Mutations at the interface of an antibody Fv with pyridoxamine 5'-phosphate oxidase

The surface covered by the antibody Fv on pyridoxamine 5'-phosphate oxidase from Actinomycetota comprised several strands, short helical segments, a glycine-rich loop and a loop bearing prolines and acidic residues. All structures and binding effects described here were computed, and none was measured.

Target sequence: MSIPVSVVDVPTRLEEYGTAAFLVTVSPDGTPKVVHVAVVWEAGAATFRCAPGSGTLRNLGGVTRATDGPDATAGSGAGLGPATLIFPGPDVDTHSWLVDTTGQVHPDDPELALLAYESGVLHRPASGEQVHC

Starting Fv: VH: DVQLQESGPSLVKPSQTLSLTCSVTGDSFTFLFWSWIRKFPGNRLEYMGYVDFSGSTYYNPSLKSRISITRDTSKNQYYLDLNSVTTEDTATYYCANINTPYWGQGTLVTVSA VL: DIVLTQSPATLSVTPGNSVSLSCRASQSVSEFLHWYQQKSHESPRLLIKFASDRVSGIPSRFSGSGSGTDFTLSINSVETEDFGMYFCQQFKSSPTTFGGGTKLEIK

This is the structural model for those sequences.
Amino acid sequence: MSIPVSVVDVPTRLEEYGTAAFLVTVSPDGTPKVVHVAVVWEAGAATFRCAPGSGTLRNLGGVTRATDGPDATAGSGAGLGPATLIFPGPDVDTHSWLVDTTGQVHPDDPELALLAYESGVLHRPASGEQVHC
Amino acid sequence: DVQLQESGPSLVKPSQTLSLTCSVTGDSFTFLFWSWIRKFPGNRLEYMGYVDFSGSTYYNPSLKSRISITRDTSKNQYYLDLNSVTTEDTATYYCANINTPYWGQGTLVTVSA
Amino acid sequence: DIVLTQSPATLSVTPGNSVSLSCRASQSVSEFLHWYQQKSHESPRLLIKFASDRVSGIPSRFSGSGSGTDFTLSINSVETEDFGMYFCQQFKSSPTTFGGGTKLEIK
């Protein structure tokens, strides 16, 4: 089940989950990329800051939450989806903290990403449901 | 889609302040940096600076202390003030989110006595 | 400031032929270089980010290559809508700077 996490609760959740997270971005062709990052919270800006590496930075492009189109062009929002941070819980019975963001490469440091907080939830696997792999 | 649109006077006299507005529509609340760029006659582009989500600014040293970039998030607008203009400030001014596809259409400002 | 020198200043080409546009940086900018197209009375259009990554929706005839100080924008089989100005931009060091541009025109 999902429990909303507002921006004011972020410092509390960082104490609970730590500052290491998986960051998911999506390339223009829809391919997800996942990296492990350390984040710093900038409370006055409601943003996370991290240095995720070149593949992830290339997926960010000064992104807004753009509407994807079949023939996205320059200036149309390019179909870049939100960047998602995952702060995993320690086991299957605890919640993981999922954060949707919009990311941009820092204009003064191209190896630095800024991830604007959009929404957050605490989420765990549904009880009583079986998953066969 | 996000749209950026510049507005303001097209003619400014030397020694006055050039003041422009950028209006942003669409899903603009996620922009972290709001920038101004200008293109001079002869096609030279100059990055002027930005204001960020926290109200902090960066200004190109070439503009010294003449530049001020501010924002009004309640109106979804950003502003450029360039003080003490000369004819050398004649250019097309763009608002943009630098390093992204999002640019305004540009507005020509002529500085002339 | 990092100076970007674009060459040639003007490039005349018959539609259907291929061209390469050069951008040279005064010091290494690694891969932190963008390419833009600007047609008359329009704003710049981002074509290539990070030296080689084509922006979604840009035709596959556009490609970028290079790193460090030497960068190339290639256009295979130029089409009539491709004529206009092309600019490179470095974002390695503040302030961000642009090249002087290459005008691509019909021969």
């Amino acid at each position: 089940m999902s429990i909303p996490v507002s921006v004011v609760d972020v410092p509390t959740r960082l104490e609970e989950y730590g500052t290491a997270a998986f960051l998911v971005t999506v390339s223009p062709d829809g391919t997800p990329k996942v990296v492990h990052v350390a984040v710093v919270w900038e409370a006055g800006a409601a943003t996370f800051r991290c240095a995720p590496g070149s593949g992830t930075l290339r997926n960010l492009g000064g992104v807004t939450r753009a509407t994807d189109g079949p023939d996205a062009t320059a200036g149309s929002g390019a179909g870049l989806g939100p960047a998602t941070l995952i702060f995993p819980g320690p086991d299957v019975d605890t919640h993981s903290w999922l954060v949707d963001t919009t990311g941009q490469v820092h204009p003064d440091d191209p190896e630095l990403a800024l991830l604007a907080y959009e929404s957050g939830v605490l989420h765990r696997p549904a009880s009583g449901e079986q998953v066969h792999c | 889609d996000v749209q950026l649109q510049e507005s303001g006077p097209s003619l400014v006299k030397p020694s006055q302040t050039l003041s422009l507005t950028c209006s942003v529509t669409g899903d603009s609340f996620t922009f972290l940096f709001w920038s101004w760029i200008r293109k001079f006659p002869g096609n030279r582009l100059e990055y002027m600076g930005y204001v960020d989500f926290s109200g902090s600014t960066y200004y190109n040293p070439s503009l010294k202390s003449r530049i001020s970039i501010t924002r009004d998030t309640s109106k979804n607008q950003y502003y450029l003030d360039l003080n003490s203009v000369t004819t050398e400030d004649t250019a097309t001014y763009y608002c943009a989110n630098i390093n992204t596809p999002y640019w305004g259409q540009g507005t020509l400002v002529t500085v002339s006595a | 400031d990092i100076v970007l020198t674009q060459s040639p200043a003007t490039l005349s080409v018959t539609p259907g032929n291929s061209v390469s546009l050069s951008c040279r940086a005064s010091q290494s900018v690694s891969e932190f270089l963008h390419w833009y197209q600007q047609k008359s009375h329009e704003s710049p259009r981002l074509l290539i980010k990070f030296a080689s990554d084509r922006v979604s929706g840009i035709p596959s005839r556009f490609s970028g290559s290079g790193s460090g100080t030497d960068f190339t924008l290639s256009i295979n089989s130029v089409e009539t809508e491709d004529f206009g100005m092309y600019f490179c931009q470095q974002f390695k060091s503040s302030p961000t700077t642009f090249g002087g541009g290459t005008k691509l025109e019909i021969k």

Numbering is sequential along each chain and follows no antibody scheme. Binder residues are marked heavy or light; unmarked residues belong to the target. Each variant was made from the best design so far, termed the parent sequence, and compared with it.

The first variant combined heavy L32E, Y50S and Y102M. Heavy L32 had contacted Q104, L114 and A116, heavy Y50 had rested on P107 and hydrogen-bonded to D108, and heavy Y102 had touched G77. Predicted binding was much weaker. No reliable pose emerged, although a charge beside the nonpolar L114 and A116 was plausibly costly.

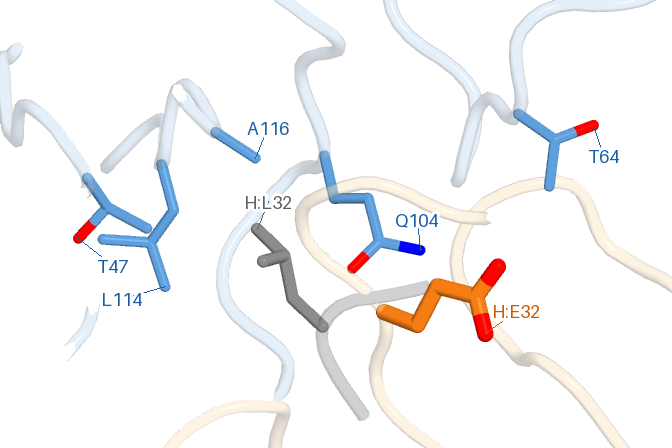
Heavy L32E overlaid on the parent pose, with the old side chain gray, the new one orange and target residues, including Q104, L114 and A116, blue. These views use one predicted model apiece and draw its polar contacts as dashes; some don't hold up in repeat predictions, and the text doesn't count them.

Heavy T30N and Y50W altered a threonine that grazed R65 and E118 and the tyrosine on P107 and D108. Predicted affinity was lower. Tryptophan kept the tyrosine's contacts, but heavy N30 found no steady partner and light K49 lost its hydrogen bond to the R58 backbone. Either mutation could have been responsible.

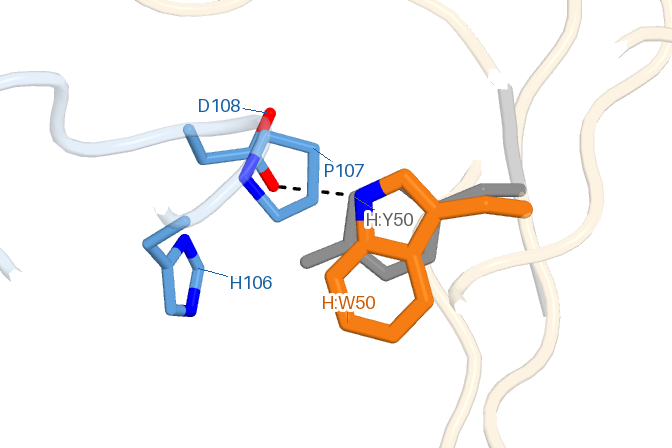
Heavy Y50W beside target H106, P107 and D108.

Heavy L32V and F33I shortened two side chains lying against L114, the second also against P107, while light D53G removed a salt bridge to R58. The variant greatly underperformed in silico and could not be placed with confidence. Losing nonpolar packing and a charge pair together may have left too little anchorage.

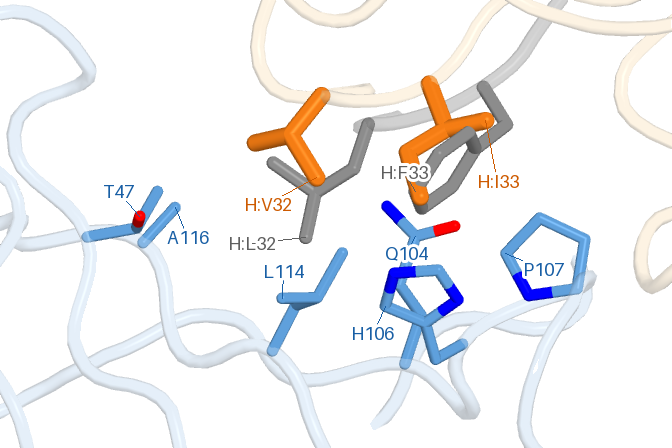
Heavy L32V and F33I near target Q104, P107 and L114.

Heavy Y50L, T100A and Y102F replaced, respectively, a hydrogen-bond partner of D108, a threonine without steady contacts and the ring against G77. Predicted binding was greatly reduced, so the starting design remained the parent sequence. The pose was uncertain, but leucine could not have supplied the tyrosine's side-chain hydrogen bond.

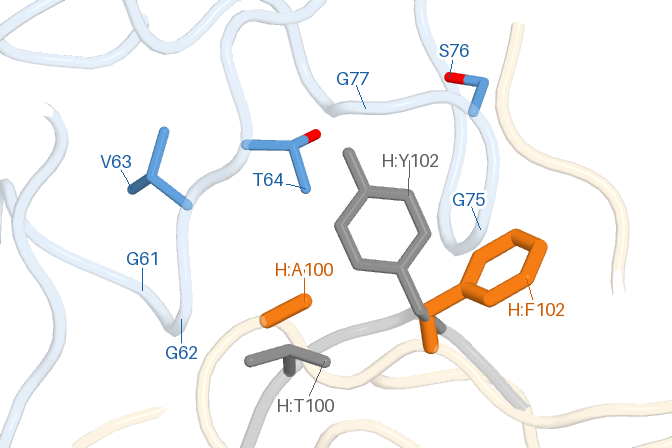
Heavy Y102F and T100A overlaid on the parent pose near target G75, S76 and G77.

Light K49R and V55L changed a framework lysine bonded to the R58 backbone and a valine that brushed A74. Predicted affinity was higher, and both mutations were carried forward. In a shifted pose, light R49 bonded to the L60 backbone and light L55 grazed G77. Heavy F31 gained contacts with T102, G103 and Q104 as heavy L32 lost its packing. Arginine's reach and multiple hydrogen-bond donors may have suited the loop's backbone carbonyls.

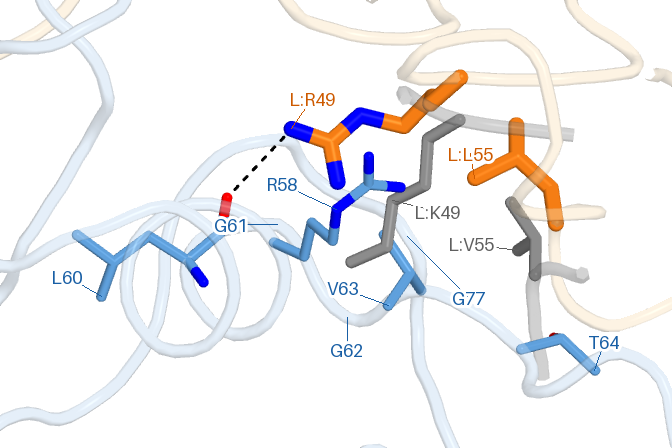
Light K49R and V55L near target R58, L60 and G77.

Heavy F53K and Y58K put lysines in place of a ring on T47 and a ring with no steady partner. The pair was predicted to stabilize the complex and entered the parent sequence. Heavy K53 lay against A45, and heavy K58 formed a salt bridge with D108. The pose moved again, bringing heavy L32 onto T47 and L114 while heavy F31 lost its recent contacts. Charge pairing with the acidic loop probably contributed.

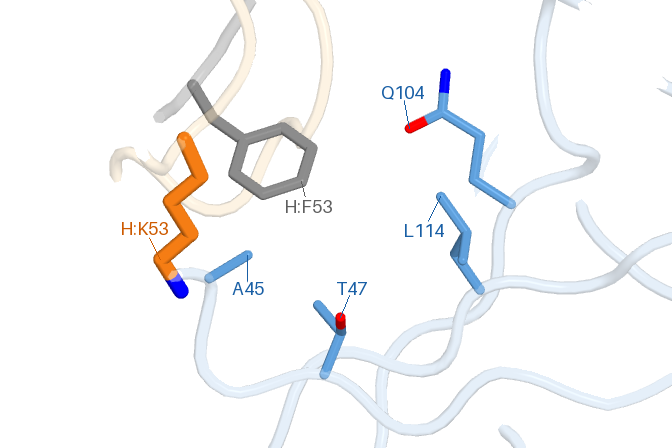
Heavy F53K beside target A45 and T47.

Heavy Y102T removed a tyrosine that contacted G77 and A78, and light D53Q neutralized the aspartate paired with R58. Predicted binding was stronger, and both were retained. Heavy T102 only grazed S76, while light Q53 bonded to the R58 backbone. As the Fv shifted, heavy T30 gained a backbone hydrogen bond to Q104, and heavy N99 bonded to Q104 and the V105 backbone. These gains may have outweighed the lost salt bridge and loop packing.

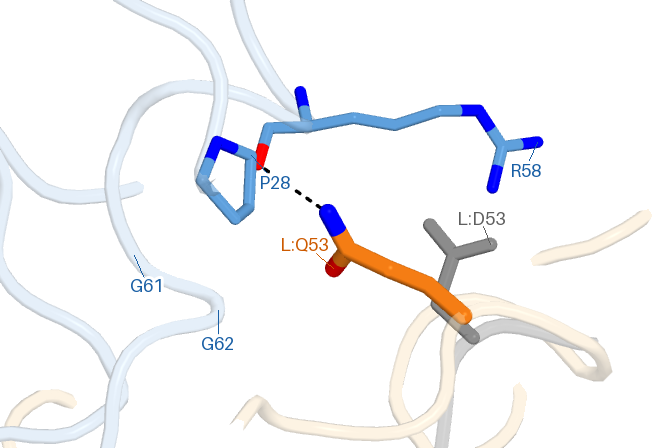
Light D53Q near target R58, G61 and G62.

Heavy F29L and light R49F replaced a ring against E118 and the arginine now bonded to the R58 and L60 backbones. Predicted affinity was far lower. No dependable pose was obtained, but phenylalanine's inability to donate those hydrogen bonds offered one explanation.

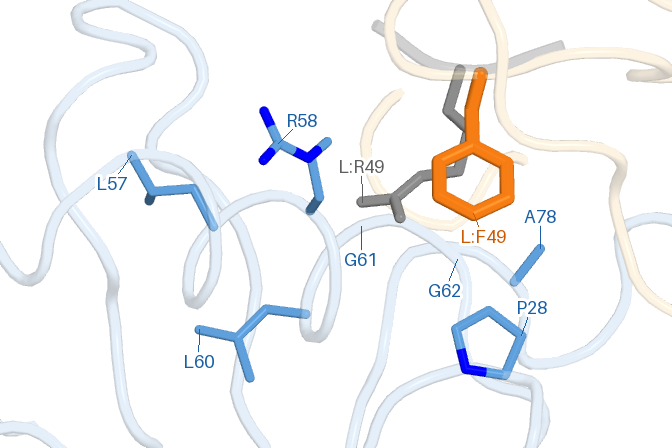
Light R49F near target R58, L60 and G61.

In light Q53L and F91V, aliphatic residues replaced the glutamine bonded to R58 and the ring resting on P110. The pair was predicted to destabilize the complex severely, and its geometry was unresolved. Leucine lacked a polar group, and valine was perhaps too short to cover the proline.

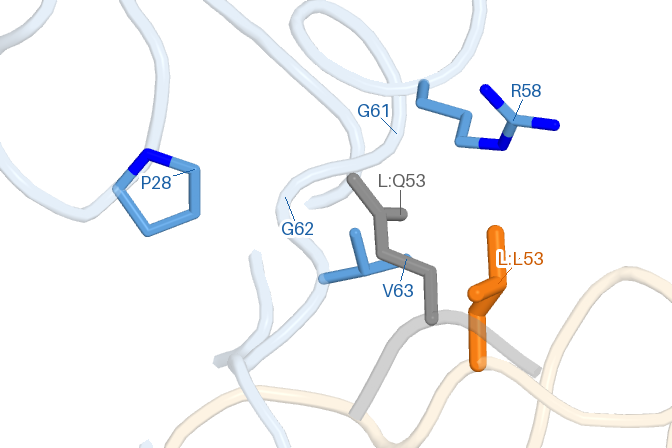
Light Q53L near target R58, G61 and G62.

Heavy K53Y was combined with two reversions, heavy T102Y and light R49K. The outgoing residues had touched A45, grazed S76 and bonded to R58 and L60, respectively. Predicted binding was much weaker. Heavy Y53 met E42 and A45, heavy Y102 engaged A78 through L80, and light K49 bonded to the R58 and G62 backbones. However, the pose shifted and heavy N99 lost Q104, V105 and P107, suggesting that the local gains came at a greater cost elsewhere.

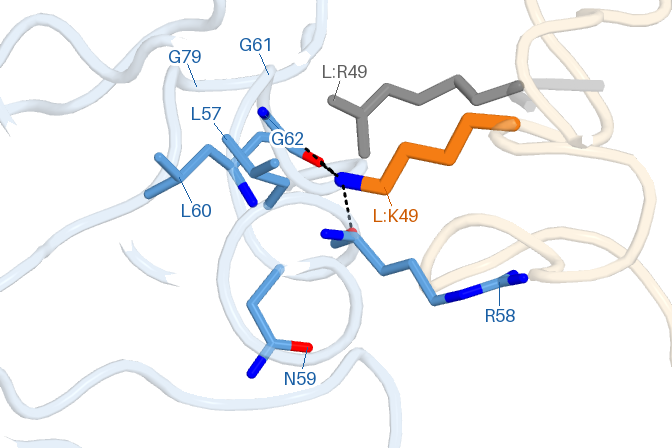
Light R49K near target R58, L60 and G62.

Heavy L32I and light F91V altered the leucine against T47, Q104 and L114 and the ring on P110. This variant underperformed by a wide margin in silico and gave no trustworthy pose. Both variants containing light F91V had thus fared poorly, consistent with a need for the ring, although neither isolated it.

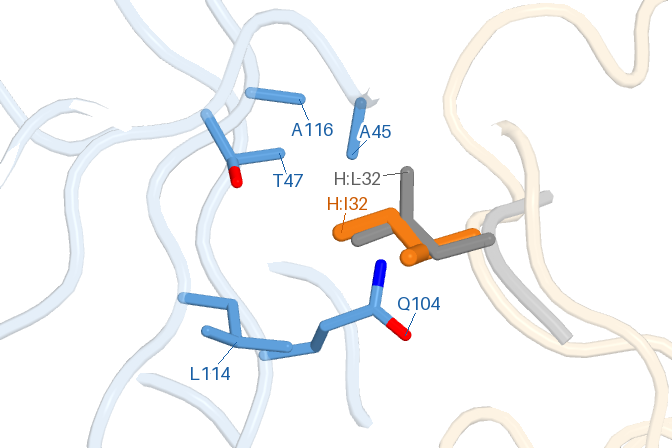
Heavy L32I among target T47, Q104 and L114.

Heavy T102D was tested with light L55V and K92R. Heavy T102 had brushed S76, light L55 had lain against G62 and A78, and light K92 had grazed P110. Predicted binding was improved, and the variant became the parent sequence. Heavy D102 hydrogen-bonded to S76, light V55 kept A78, and light R92 only skimmed P110 and E111. Heavy P101 and light R49 also gained contacts with A78, and heavy T30 with L80, suggesting a closer fit to the glycine-rich loop.

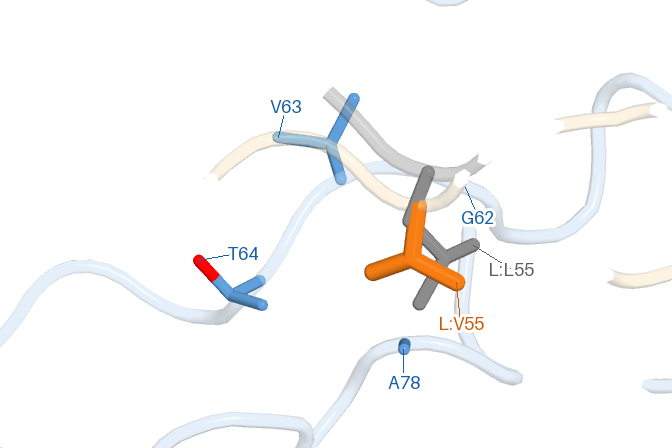
Light L55V near target G62 and A78.

Heavy F33G removed the ring lying on P107 and L114, and light S52L enlarged a serine in marginal contact with R58. Predicted affinity was much lower. Neither new residue made steady contact, and a salt bridge gained between light R92 and E111 did not compensate. Lost nonpolar packing was the likeliest cause.

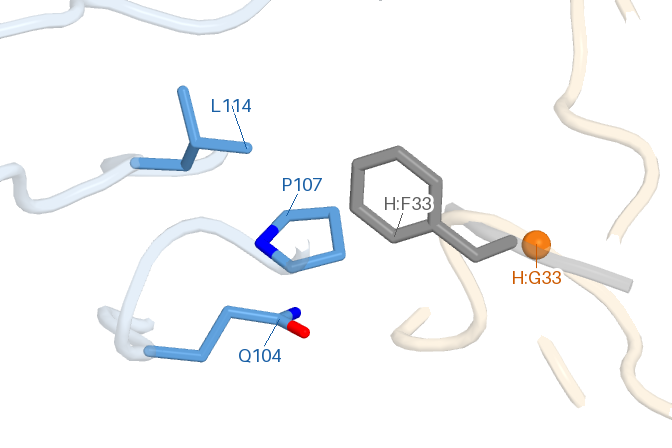
Heavy F33G beside target Q104, P107 and L114.

Heavy F33W enlarged the same ring, while light F91L replaced the phenylalanine on P110. Predicted binding was sharply reduced. Tryptophan retained P107 but not L114, leucine scarcely reached P110, and heavy N99 lost Q104 and P107. Hydrophobicity alone therefore seemed insufficient, with phenylalanine's shape probably mattering at one or both sites.

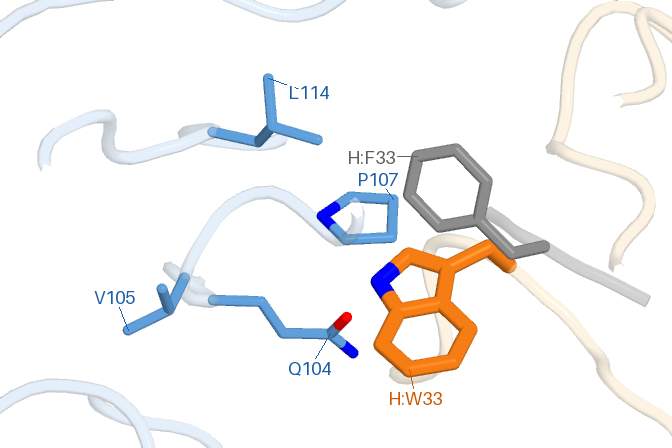
Heavy F33W near target Q104, P107 and L114.

Heavy F29L and K58N changed a ring that now spanned T102, A116, Y117 and E118 and the lysine paired with D108. Together they were predicted to destabilize the complex greatly. Heavy L29 had no lasting contact, heavy N58 offered a hydrogen bond in place of the salt bridge, and heavy T30 lost T102 and Q104. Both reduced strand coverage and the missing charge may have mattered.

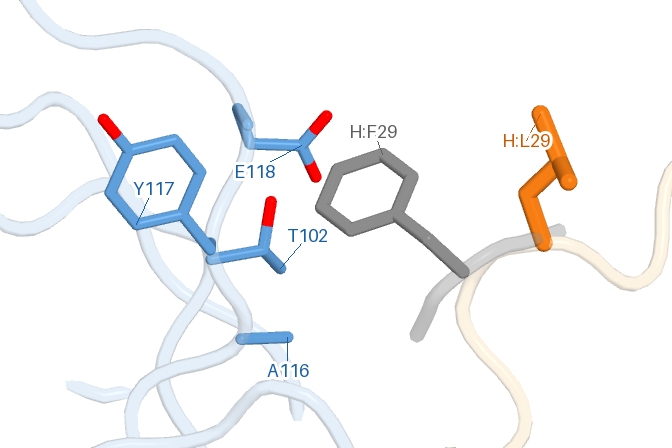
Heavy F29L beside target T102, A116, Y117 and E118.

Heavy D102Y and light Q53D restored the starting residues at positions hydrogen-bonded to S76 and the R58 backbone. Predicted binding was weaker. The salt bridge to R58 returned, but heavy Y102 merely brushed A78, and in the shifted pose heavy T30 and N99 lost their bonds to Q104. This mirrored the earlier change at these two positions, supporting a role for the Q104 bonds.

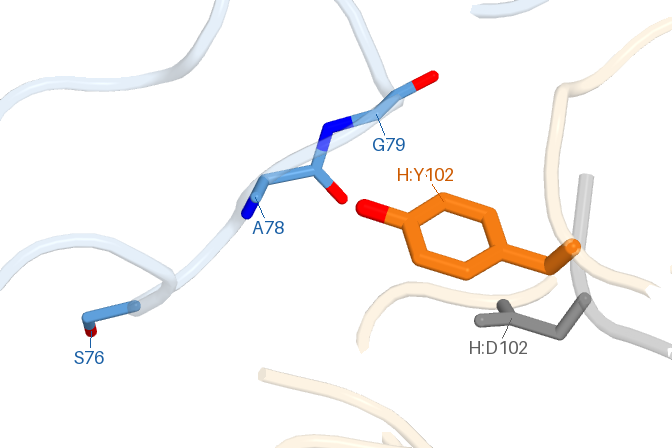
Heavy D102Y near target S76, A78 and G79.

Heavy T100Y and D102T replaced a threonine that touched L80 and paired with the backbone of G77 through G79, and the aspartate bonded to S76. The variant underperformed the parent sequence in silico. Heavy Y100 kept the backbone pairing but lay against S76 and G77, heavy T102 had no steady partner, and heavy T30 lost T102 and Q104. The added ring apparently could not offset the lost hydrogen bonds.

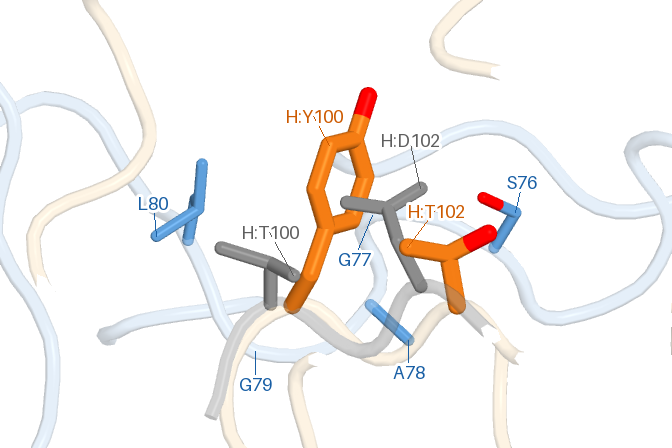
Heavy T100Y and D102T along target S76 through L80.

The best design overall was the variant that introduced heavy T102D with light L55V and K92R. It differed from the start by heavy F53K, Y58K and Y102D and light K49R, D53Q and K92R, and its predicted affinity was far higher, with a confidently modelled interface.

Final Fv: VH: DVQLQESGPSLVKPSQTLSLTCSVTGDSFTFLFWSWIRKFPGNRLEYMGYVDKSGSTKYNPSLKSRISITRDTSKNQYYLDLNSVTTEDTATYYCANINTPDWGQGTLVTVSA VL: DIVLTQSPATLSVTPGNSVSLSCRASQSVSEFLHWYQQKSHESPRLLIRFASQRVSGIPSRFSGSGSGTDFTLSINSVETEDFGMYFCQQFRSSPTTFGGGTKLEIK

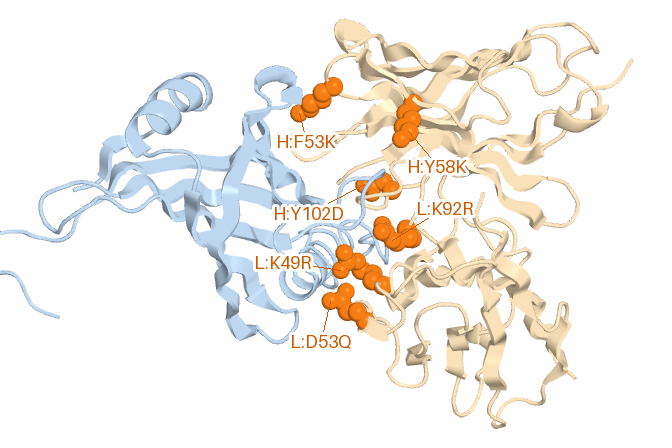
The final complex, with the target pale blue, the binder pale orange and side chains that differ from the start as orange spheres.

Because mutations were always made together, preferences at single positions remained inferences. On the strands and prolines, the predictions favored nonpolar side chains of particular shape: heavy F29 across T102 and A116 through E118, heavy L32 and F33 around L114 and P107, and light F91 on P110. At D108 they favored the hydrogen-bonding ring of heavy Y50 and the positive charge of heavy K58. Around R58 and the glycine-rich loop they favored hydrogen bonds, with light R49 and Q53 engaging the backbone, heavy T100 pairing through its own backbone, and the small, acidic heavy D102 meeting S76. They disfavored variants that resized the interface phenylalanines, replaced heavy L32 or Y50, put nonpolar residues at light 49 or 53, or returned tyrosine to heavy 102. New local contacts were also unfavorable in the predictions when they came at the expense of the bonds from heavy T30 and N99 to Q104.